# Side-chain replacements in an antibody Fv against an Rrf2 family regulator

The binder covers a surface of helices and loops on an Rrf2 family transcriptional regulator from Caldisericota. This surface brings together a charged loop near the N-terminus, a short segment from the middle of the chain and a helix near the C-terminus.

Target sequence: MVITSLEGYALRALVYIALKENKKASVSEIAEKNGISFSYILRICSTLREKGILESNKGRKGGYTLKRDPSTISLLEVVKAVGKDSIEIKCDFGKNKAANCYNIDCMLMPEWKKIKIKFNNLMSDIKLSNFIQGGLNASPANKGC

Starting antibody Fv: VH: QVQLQESGPGLVKPSETLSLTCTVSGFSVSDYSWHWVRQAPGKGLEWLGVIDDQGETDYNTPFTSRLTISVDTSKNQFSLKLSSVTAADTAVYYCARSVLTTFDHWGQGTLVTVSS VL: EIVLTQSPDFQSVTPKEKVTITCRASQSVHLFLHWYQQKPDQSPKLLIKHATILESGIPSRFSGSGSGTDFTLTINSLEAEDAATYYCQQGYKYPRTFGQGTKLEIK

A model of the two together, with the target as the first chain:
Amino acid sequence: MVITSLEGYALRALVYIALKENKKASVSEIAEKNGISFSYILRICSTLREKGILESNKGRKGGYTLKRDPSTISLLEVVKAVGKDSIEIKCDFGKNKAANCYNIDCMLMPEWKKIKIKFNNLMSDIKLSNFIQGGLNASPANKGC
Amino acid sequence: QVQLQESGPGLVKPSETLSLTCTVSGFSVSDYSWHWVRQAPGKGLEWLGVIDDQGETDYNTPFTSRLTISVDTSKNQFSLKLSSVTAADTAVYYCARSVLTTFDHWGQGTLVTVSS
Amino acid sequence: EIVLTQSPDFQSVTPKEKVTITCRASQSVHLFLHWYQQKPDQSPKLLIKHATILESGIPSRFSGSGSGTDFTLTINSLEAEDAATYYCQQGYKYPRTFGQGTKLEIK
């Protein structure tokens, strides 16, 4: 399993929007305030809209808002939206390109499948609202005594 | 040191426009979201509206046709205009700064009485 | 519009007692719930931000808890100076809304 910068930037964009006063931000604003390239944020926001996590607002003052309540948006959902599944199991081994699915890894597939389910359940239990809480606690304006 | 100070007439006649200004010191008005909140005598707090750091406004539903909030960056001020006032608009008017949706700084408040 | 309902509306309390004020939101506001104190003829003063975070300069006898729809402000050992009206406010959606207020008086 690999969490890449793509998944991290997607979460950062979503948390940024959720912490905004009006819960809305343009691609330009997200890119500038988070130090991420415009083209990267444009792609991320477009993908998140396509997957039903963001919605776009039309017009000159358009931007993105969360389409769903942050407590209903899971880490798994975000990872799947902008990346791949948490684990990919491939059945392509070694030099023998004529090989069928007969090697030792095919015998292990039932256990790999169980492991994948456990990882997916873990990520499904983590919500965007958890990341929002972390962002609120880490903000300089909210540092406690 | 952040300070907010409301100014404007304390008495306004019915059907006229209530106009208030909030002068901000210690911070640039363009860096934060600025709100107006009022409190009728003996009553609770009522949010009127906001102007954000992008210049966008949002107004409480009963006031959408009567309320204008604007900013003057050269004077470091933001303003409220409420048209067609009635006695029901008699209240103490507060300006406030918001940070991460909290109102962390408030003006002292100014009583505006609507009376013929 | 998100309605915030406080309980109780009024409470007369003895110094040194523990006081609990509740705020219930008509829909989830997550952690975007804040508490203010207002003394007569004064502006509101921020006490607790984001449900649980004590504002700088506020005595540690004040604390907040809750998330989602149910929130509590606690004054662990009431001081005479705590006689005031207390408001909750949600910052999750526009319009911003306040609870109706809870007035605390000293017996």

All structures and binding outcomes described here are computed predictions, not measurements. Numbering is sequential along each chain and follows no antibody convention. Binder residues are labelled heavy-chain or light-chain, and the rest belong to the target. Each design is made from, and compared with, the baseline, meaning the best design up to that point.

## 1. Light-chain H30K

Light-chain H30, in CDR-L1, hydrogen-bonds to target D69 and rests against P70. Its replacement by lysine is predicted to be harmful, and the baseline stands. No reliable binding arrangement emerges. Although lysine could pair with an aspartate, its long, flexible chain may not reproduce the histidine's fit.

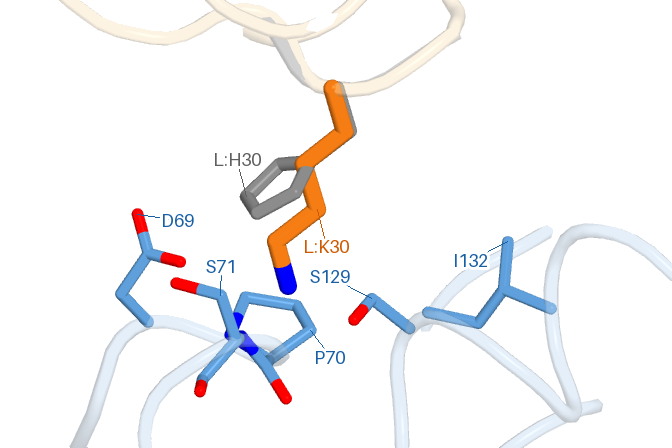
Light-chain H30K is laid onto the baseline pose, with the old side chain gray, the new one orange and target residues, including D69 and P70, blue. In every panel, a dashed line is a polar contact in that particular model; the discussion ignores those that don't recur across predictions.

## 2. Light-chain L31D

Light-chain L31, in CDR-L1, lies against Q133 on the target helix. With aspartate here, the modelled interface deteriorates and the baseline is unchanged. The Fv cannot be placed with confidence, so the cause is unclear. In this sequence background, a carboxylate may not compensate for the leucine's packing.

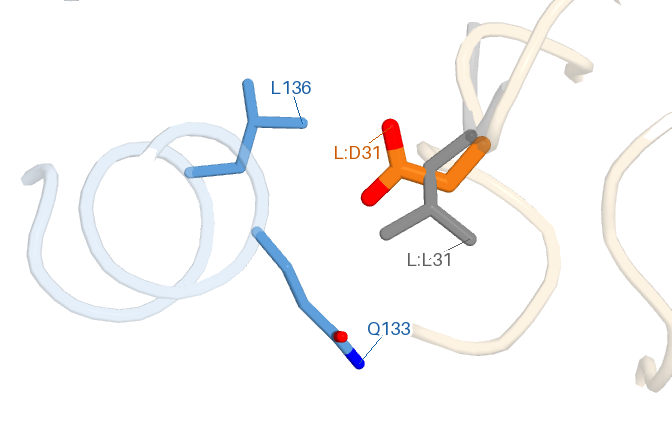
Light-chain L31D is overlaid on the baseline pose beside target Q133 and L136.

## 3. Light-chain I53V and Y94D

Light-chain I53 (CDR-L2) touches target N142, while light-chain Y94 (CDR-L3) covers E21 and N22. The predicted effect of the pair is negative, and neither is kept. The pose is uncertain. Repulsion between the new aspartate and target E21 is plausible, but the two replacements cannot be judged separately.

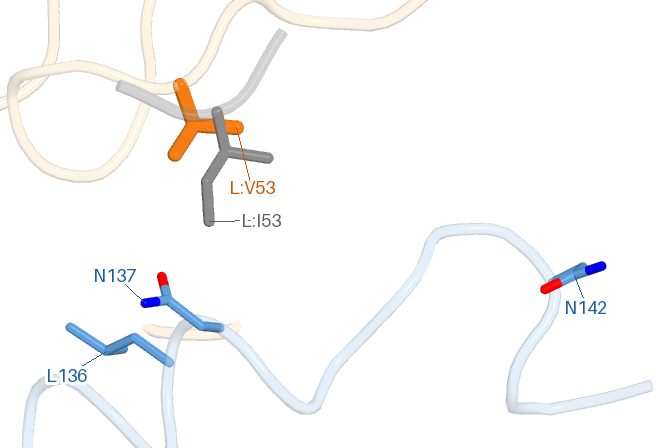
Light-chain I53V is shown with target L136, N137 and N142.

## 4. Heavy-chain S33R

Heavy-chain S33, in CDR-H1, sits against E21 of the target loop. Arginine is predicted to be harmful, so serine stays. The model settles on no dependable pose. Despite its complementary charge, arginine is probably too large for the space beside the glutamate.

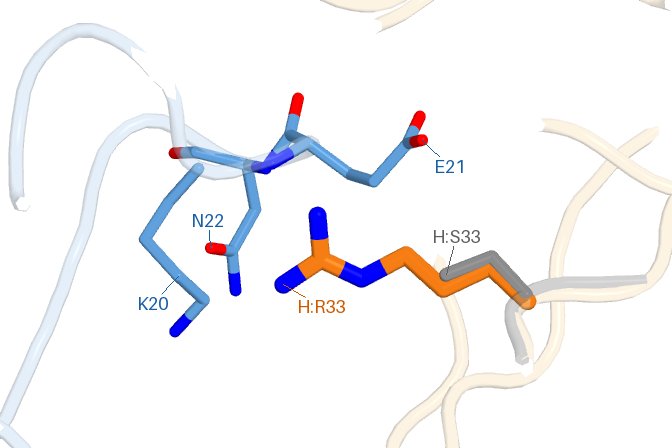
Heavy-chain S33R is laid onto the baseline pose near target K20, E21 and N22.

## 5. Light-chain F32S

Light-chain F32, in CDR-L1, bridges two parts of the target, touching L19 and K23 as well as I132 and L136. The modelled interface deteriorates with serine, and phenylalanine is retained. New contacts cannot be assigned reliably, but a small polar side chain would likely leave this largely nonpolar patch unfilled.

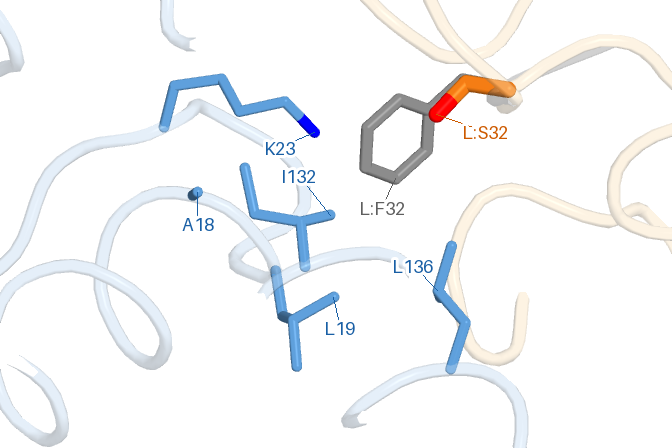
Light-chain F32S is overlaid on the baseline pose among target A18, L19, K23, I132 and L136.

## 6. Heavy-chain T101N

Heavy-chain T101, in CDR-H3, touches target E21 and hydrogen-bonds to it through its own backbone. Asparagine is predicted to be harmless but offers no gain, leaving the baseline in place. It preserves those contacts and adds hydrogen bonds to K23 and the backbone of L19. Losses elsewhere, including light-chain contacts with target N142, may offset the additions.

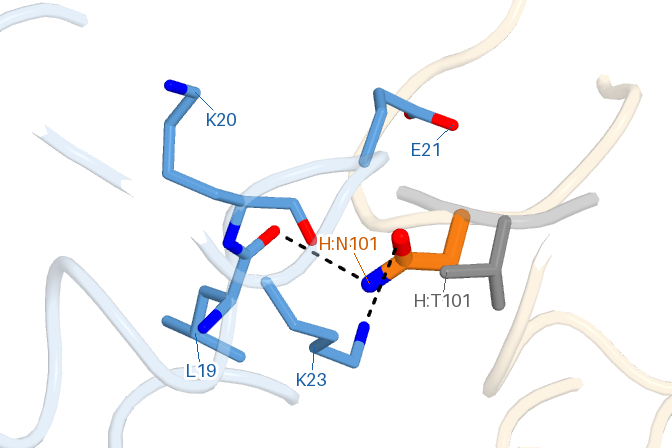
Heavy-chain T101N is shown with target L19, K20, E21 and K23.

## 7. Heavy-chain L100H and light-chain R96D

The backbone of heavy-chain L100 (CDR-H3) hydrogen-bonds to target E21. Light-chain R96 (CDR-L3) forms a salt bridge with that glutamate and bonds to its backbone. The predicted effect is about neutral, and the pair is not carried forward.

The histidine lies against target L136 and P140, while the aspartate makes no lasting contact. Heavy-chain H35 gains a hydrogen bond to E21, and heavy-chain D53 a salt bridge with K33. Together these may compensate for the missing arginine.

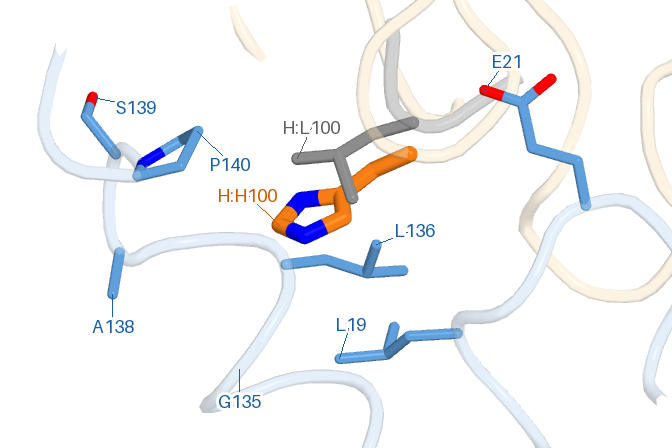
Heavy-chain L100H appears with target residues including L19, E21, L136 and P140.

## 8. Light-chain G91S

Light-chain G91, in CDR-L3, only grazes target K23. Serine is predicted to be helpful, and this design becomes the baseline.

The serine's backbone hydrogen-bonds to K23. Nearby, heavy-chain H35 engages target E21 and heavy-chain L100 meets L19, while light-chain F32 leaves L19 and the backbone bonds from heavy-chain L100 and T101 to E21 disappear. Since serine uses its backbone, it may help by restraining a loop that glycine leaves flexible.

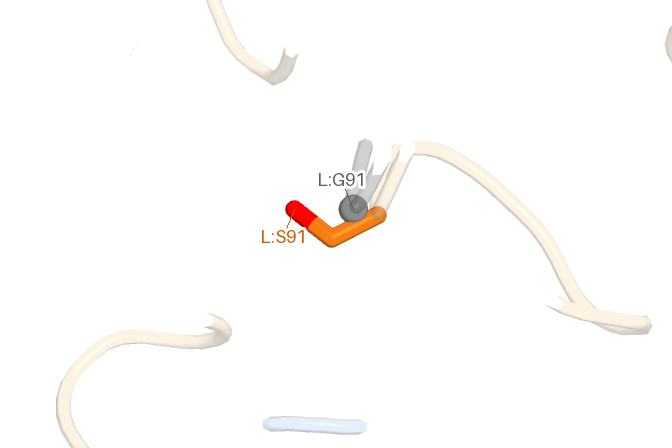
Light-chain G91S is shown with no target residue near enough to be drawn.

## 9. Light-chain H30T and Y92W

In the baseline, light-chain H30 touches and hydrogen-bonds to target D69, and light-chain Y92 (CDR-L3) brushes K23. The modelled interface improves, and both replacements join the baseline.

Tryptophan packs against K23 and P70, whereas threonine scarcely reaches D69 and P70. Light-chain S28 now bonds to D69, light-chain L31 reaches I132 and light-chain F32 regains L19. The broad indole plausibly suits the proline ring and the lysine's carbon chain, perhaps with threonine making room, but neither replacement can be credited alone.

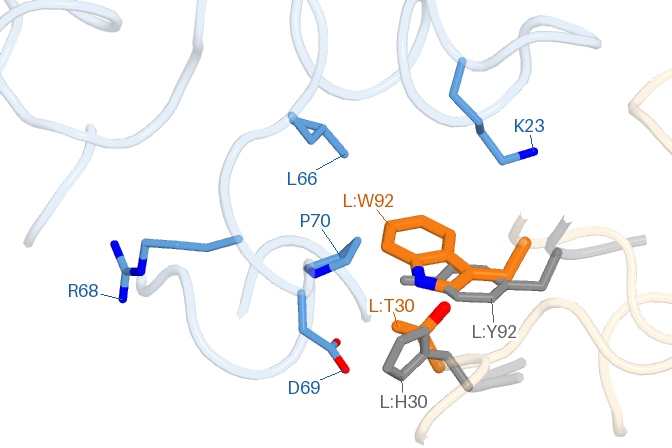
Light-chain Y92W and H30T are shown with target K23, L66, R68, D69 and P70.

## 10. Heavy-chain S33T

Heavy-chain S33 still rests against target E21, and threonine adds a methyl group there. The predicted effect is negative, so serine remains. Threonine also touches E21, but the pose shifts: heavy-chain T101 gains contact with E21, while light-chain H50 loses its backbone hydrogen bond to Q133. Taken with the arginine result, this suggests little room for anything larger than serine.

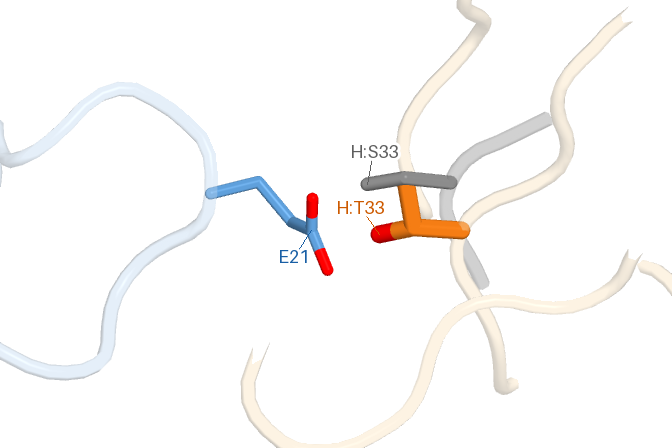
Heavy-chain S33T is shown beside target E21.

## 11. Heavy-chain T101Y

Heavy-chain T101 now makes only glancing contact with target L19, K20, E21 and K23. Tyrosine is predicted to be strongly harmful and is not kept. No trustworthy pose results. Because the smaller asparagine is tolerated in design 6, the likely problem is an aromatic ring crowding the target loop.

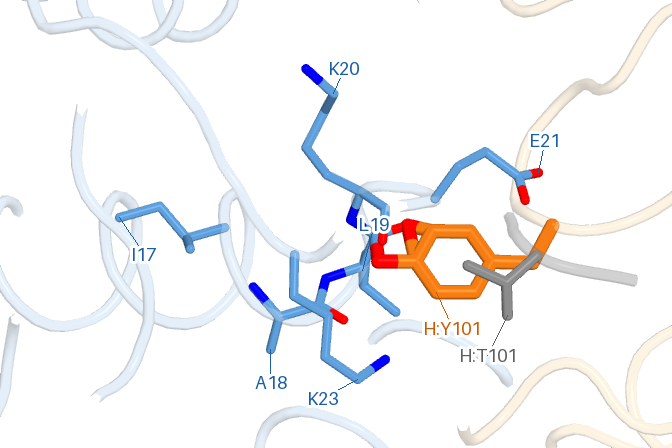
Heavy-chain T101Y appears with target residues including L19, K20, E21 and K23.

## 12. Light-chain L31D

In the current baseline, light-chain L31 lies along target S129, I132 and Q133. With aspartate the modelled interface improves, giving a new baseline.

The aspartate touches Q133 and hydrogen-bonds to it, although light-chain S28 loses its bond to D69. A carboxylate is a good acceptor for a glutamine amide. The same replacement is predicted to be harmful in design 2, so the intervening changes at light-chain positions 30, 91 and 92 may position or steady it for this bond.

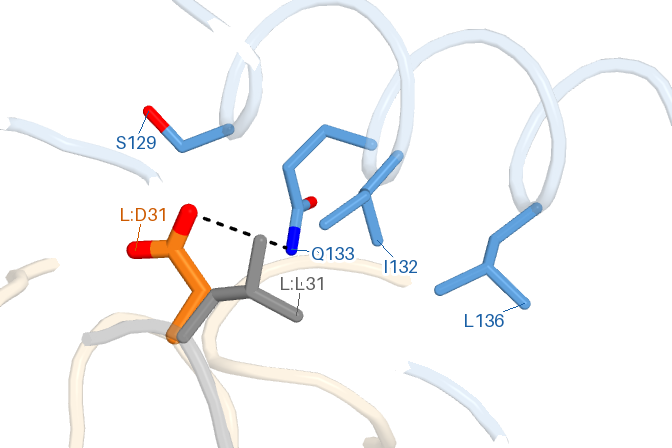
Light-chain L31D is shown with target S129, I132, Q133 and L136.

## 13. Light-chain Y94N

The ring of light-chain Y94 lies over target E21 and N22. Asparagine is predicted to be harmful, and tyrosine stays. The new amide hydrogen-bonds to N22, but heavy-chain E56 loses its own bond to that residue. The ring's packing appears to be worth more than the new polar contacts, which include a salt bridge from heavy-chain D53 to target K20.

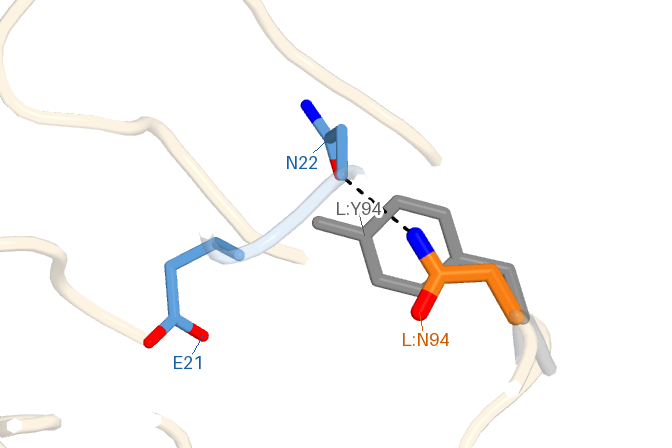
Light-chain Y94N is shown beside target E21 and N22.

## 14. Heavy-chain T101N and light-chain S91G

Heavy-chain T101 touches target L19, and the backbone of light-chain S91 bonds to K23. With both replaced, the modelled interface deteriorates sharply and the baseline holds. The Fv has no well-defined placement. Designs 6 and 8 point to the return of glycine as the likelier cause, though asparagine may behave differently in this background.

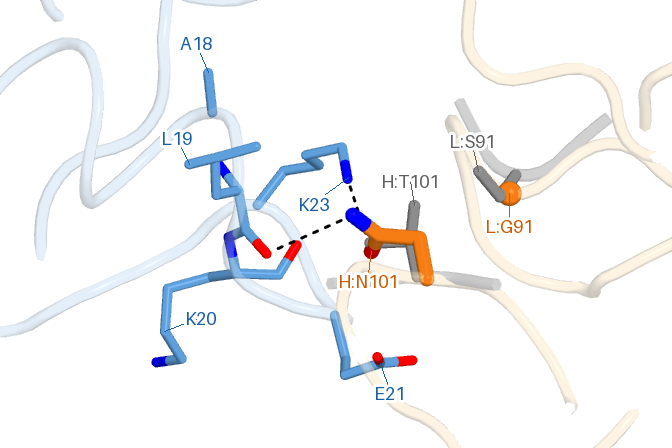
Heavy-chain T101N and light-chain S91G are shown with target A18, L19, K20, E21 and K23.

## 15. Heavy-chain L100R

Heavy-chain L100 contacts target L19 and L136. Arginine is predicted to be harmless, but without an advantage it is not adopted. It touches both leucines, presumably through its carbon chain, while bringing its charge close to the similarly charged K143. Hydrogen bonds from heavy-chain E56 to N22 and from light-chain D31 to Q133 are lost, and the contacts do not explain why this costs so little.

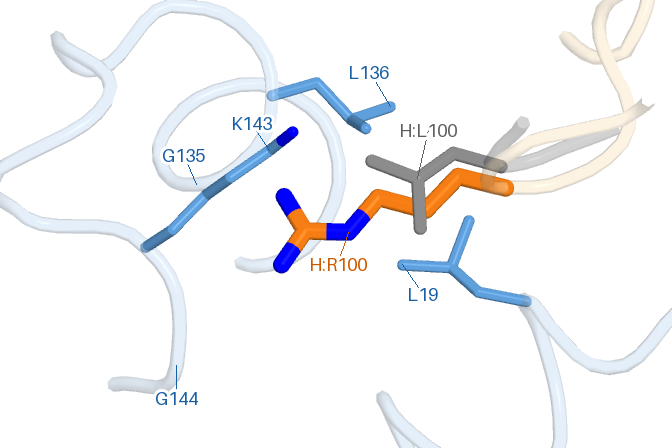
Heavy-chain L100R appears with target residues including L19, L136 and K143.

## 16. Light-chain I53T and W92Y

Light-chain I53 rests on target L136 and N137, and light-chain W92 on K23 and P70. The predicted effect is strongly negative, and neither replacement is kept. The pose is too uncertain to interpret. Both changes reduce nonpolar surface and may weaken packing, but their separate shares are unknown.

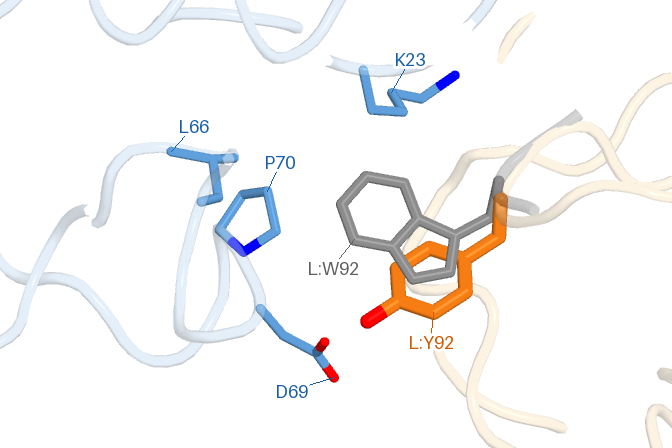
Light-chain W92Y is laid onto the baseline pose near target K23, L66, D69 and P70.

## The resulting Fv

Design 12 is the best overall, carrying light-chain H30T, L31D, G91S and Y92W with an unchanged heavy chain. Its modelled interface is greatly improved over the start, though predicted with only moderate confidence.

Final sequence: VH: QVQLQESGPGLVKPSETLSLTCTVSGFSVSDYSWHWVRQAPGKGLEWLGVIDDQGETDYNTPFTSRLTISVDTSKNQFSLKLSSVTAADTAVYYCARSVLTTFDHWGQGTLVTVSS VL: EIVLTQSPDFQSVTPKEKVTITCRASQSVTDFLHWYQQKPDQSPKLLIKHATILESGIPSRFSGSGSGTDFTLTINSLEAEDAATYYCQQSWKYPRTFGQGTKLEIK

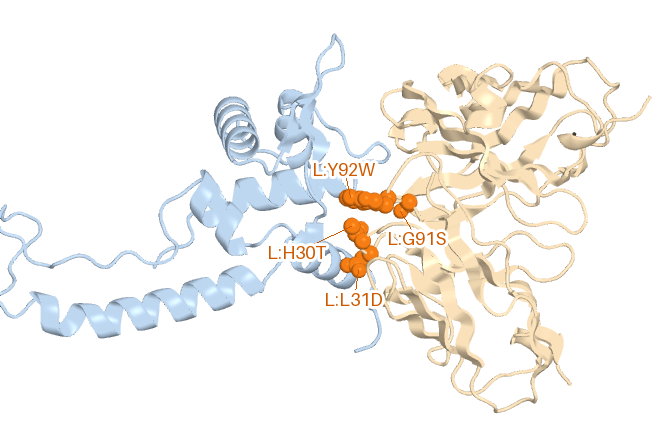
The whole final complex shows the target in pale blue and the binder in pale orange, with side chains that differ from the start as orange spheres.

## What this target wants from a binder

The predictions favor a close polar surround for target E21, supplied by heavy-chain S33, H35 and S98 and light-chain R96, although the arginine's loss is tolerated alongside heavy-chain L100H. They prefer compact side chains at heavy-chain positions 33 and 101, and serine over glycine at light-chain position 91, whose backbone bonds to target K23.

Around this centre they favor aromatic packing: light-chain F32 on target A18, L19 and K23, light-chain Y94 on E21 and N22, and light-chain W92, introduced together with light-chain T30, on K23 and P70. Along the target helix, light-chain I53 and heavy-chain L100 cover L136, and the latter position accepts other sizeable side chains. Light-chain D31 suits target Q133, but only with the other light-chain replacements in place.

The predictions argue against adding bulk beside the target loop, shrinking the aromatic residues, or choosing a side chain for its opposite charge without regard to its fit.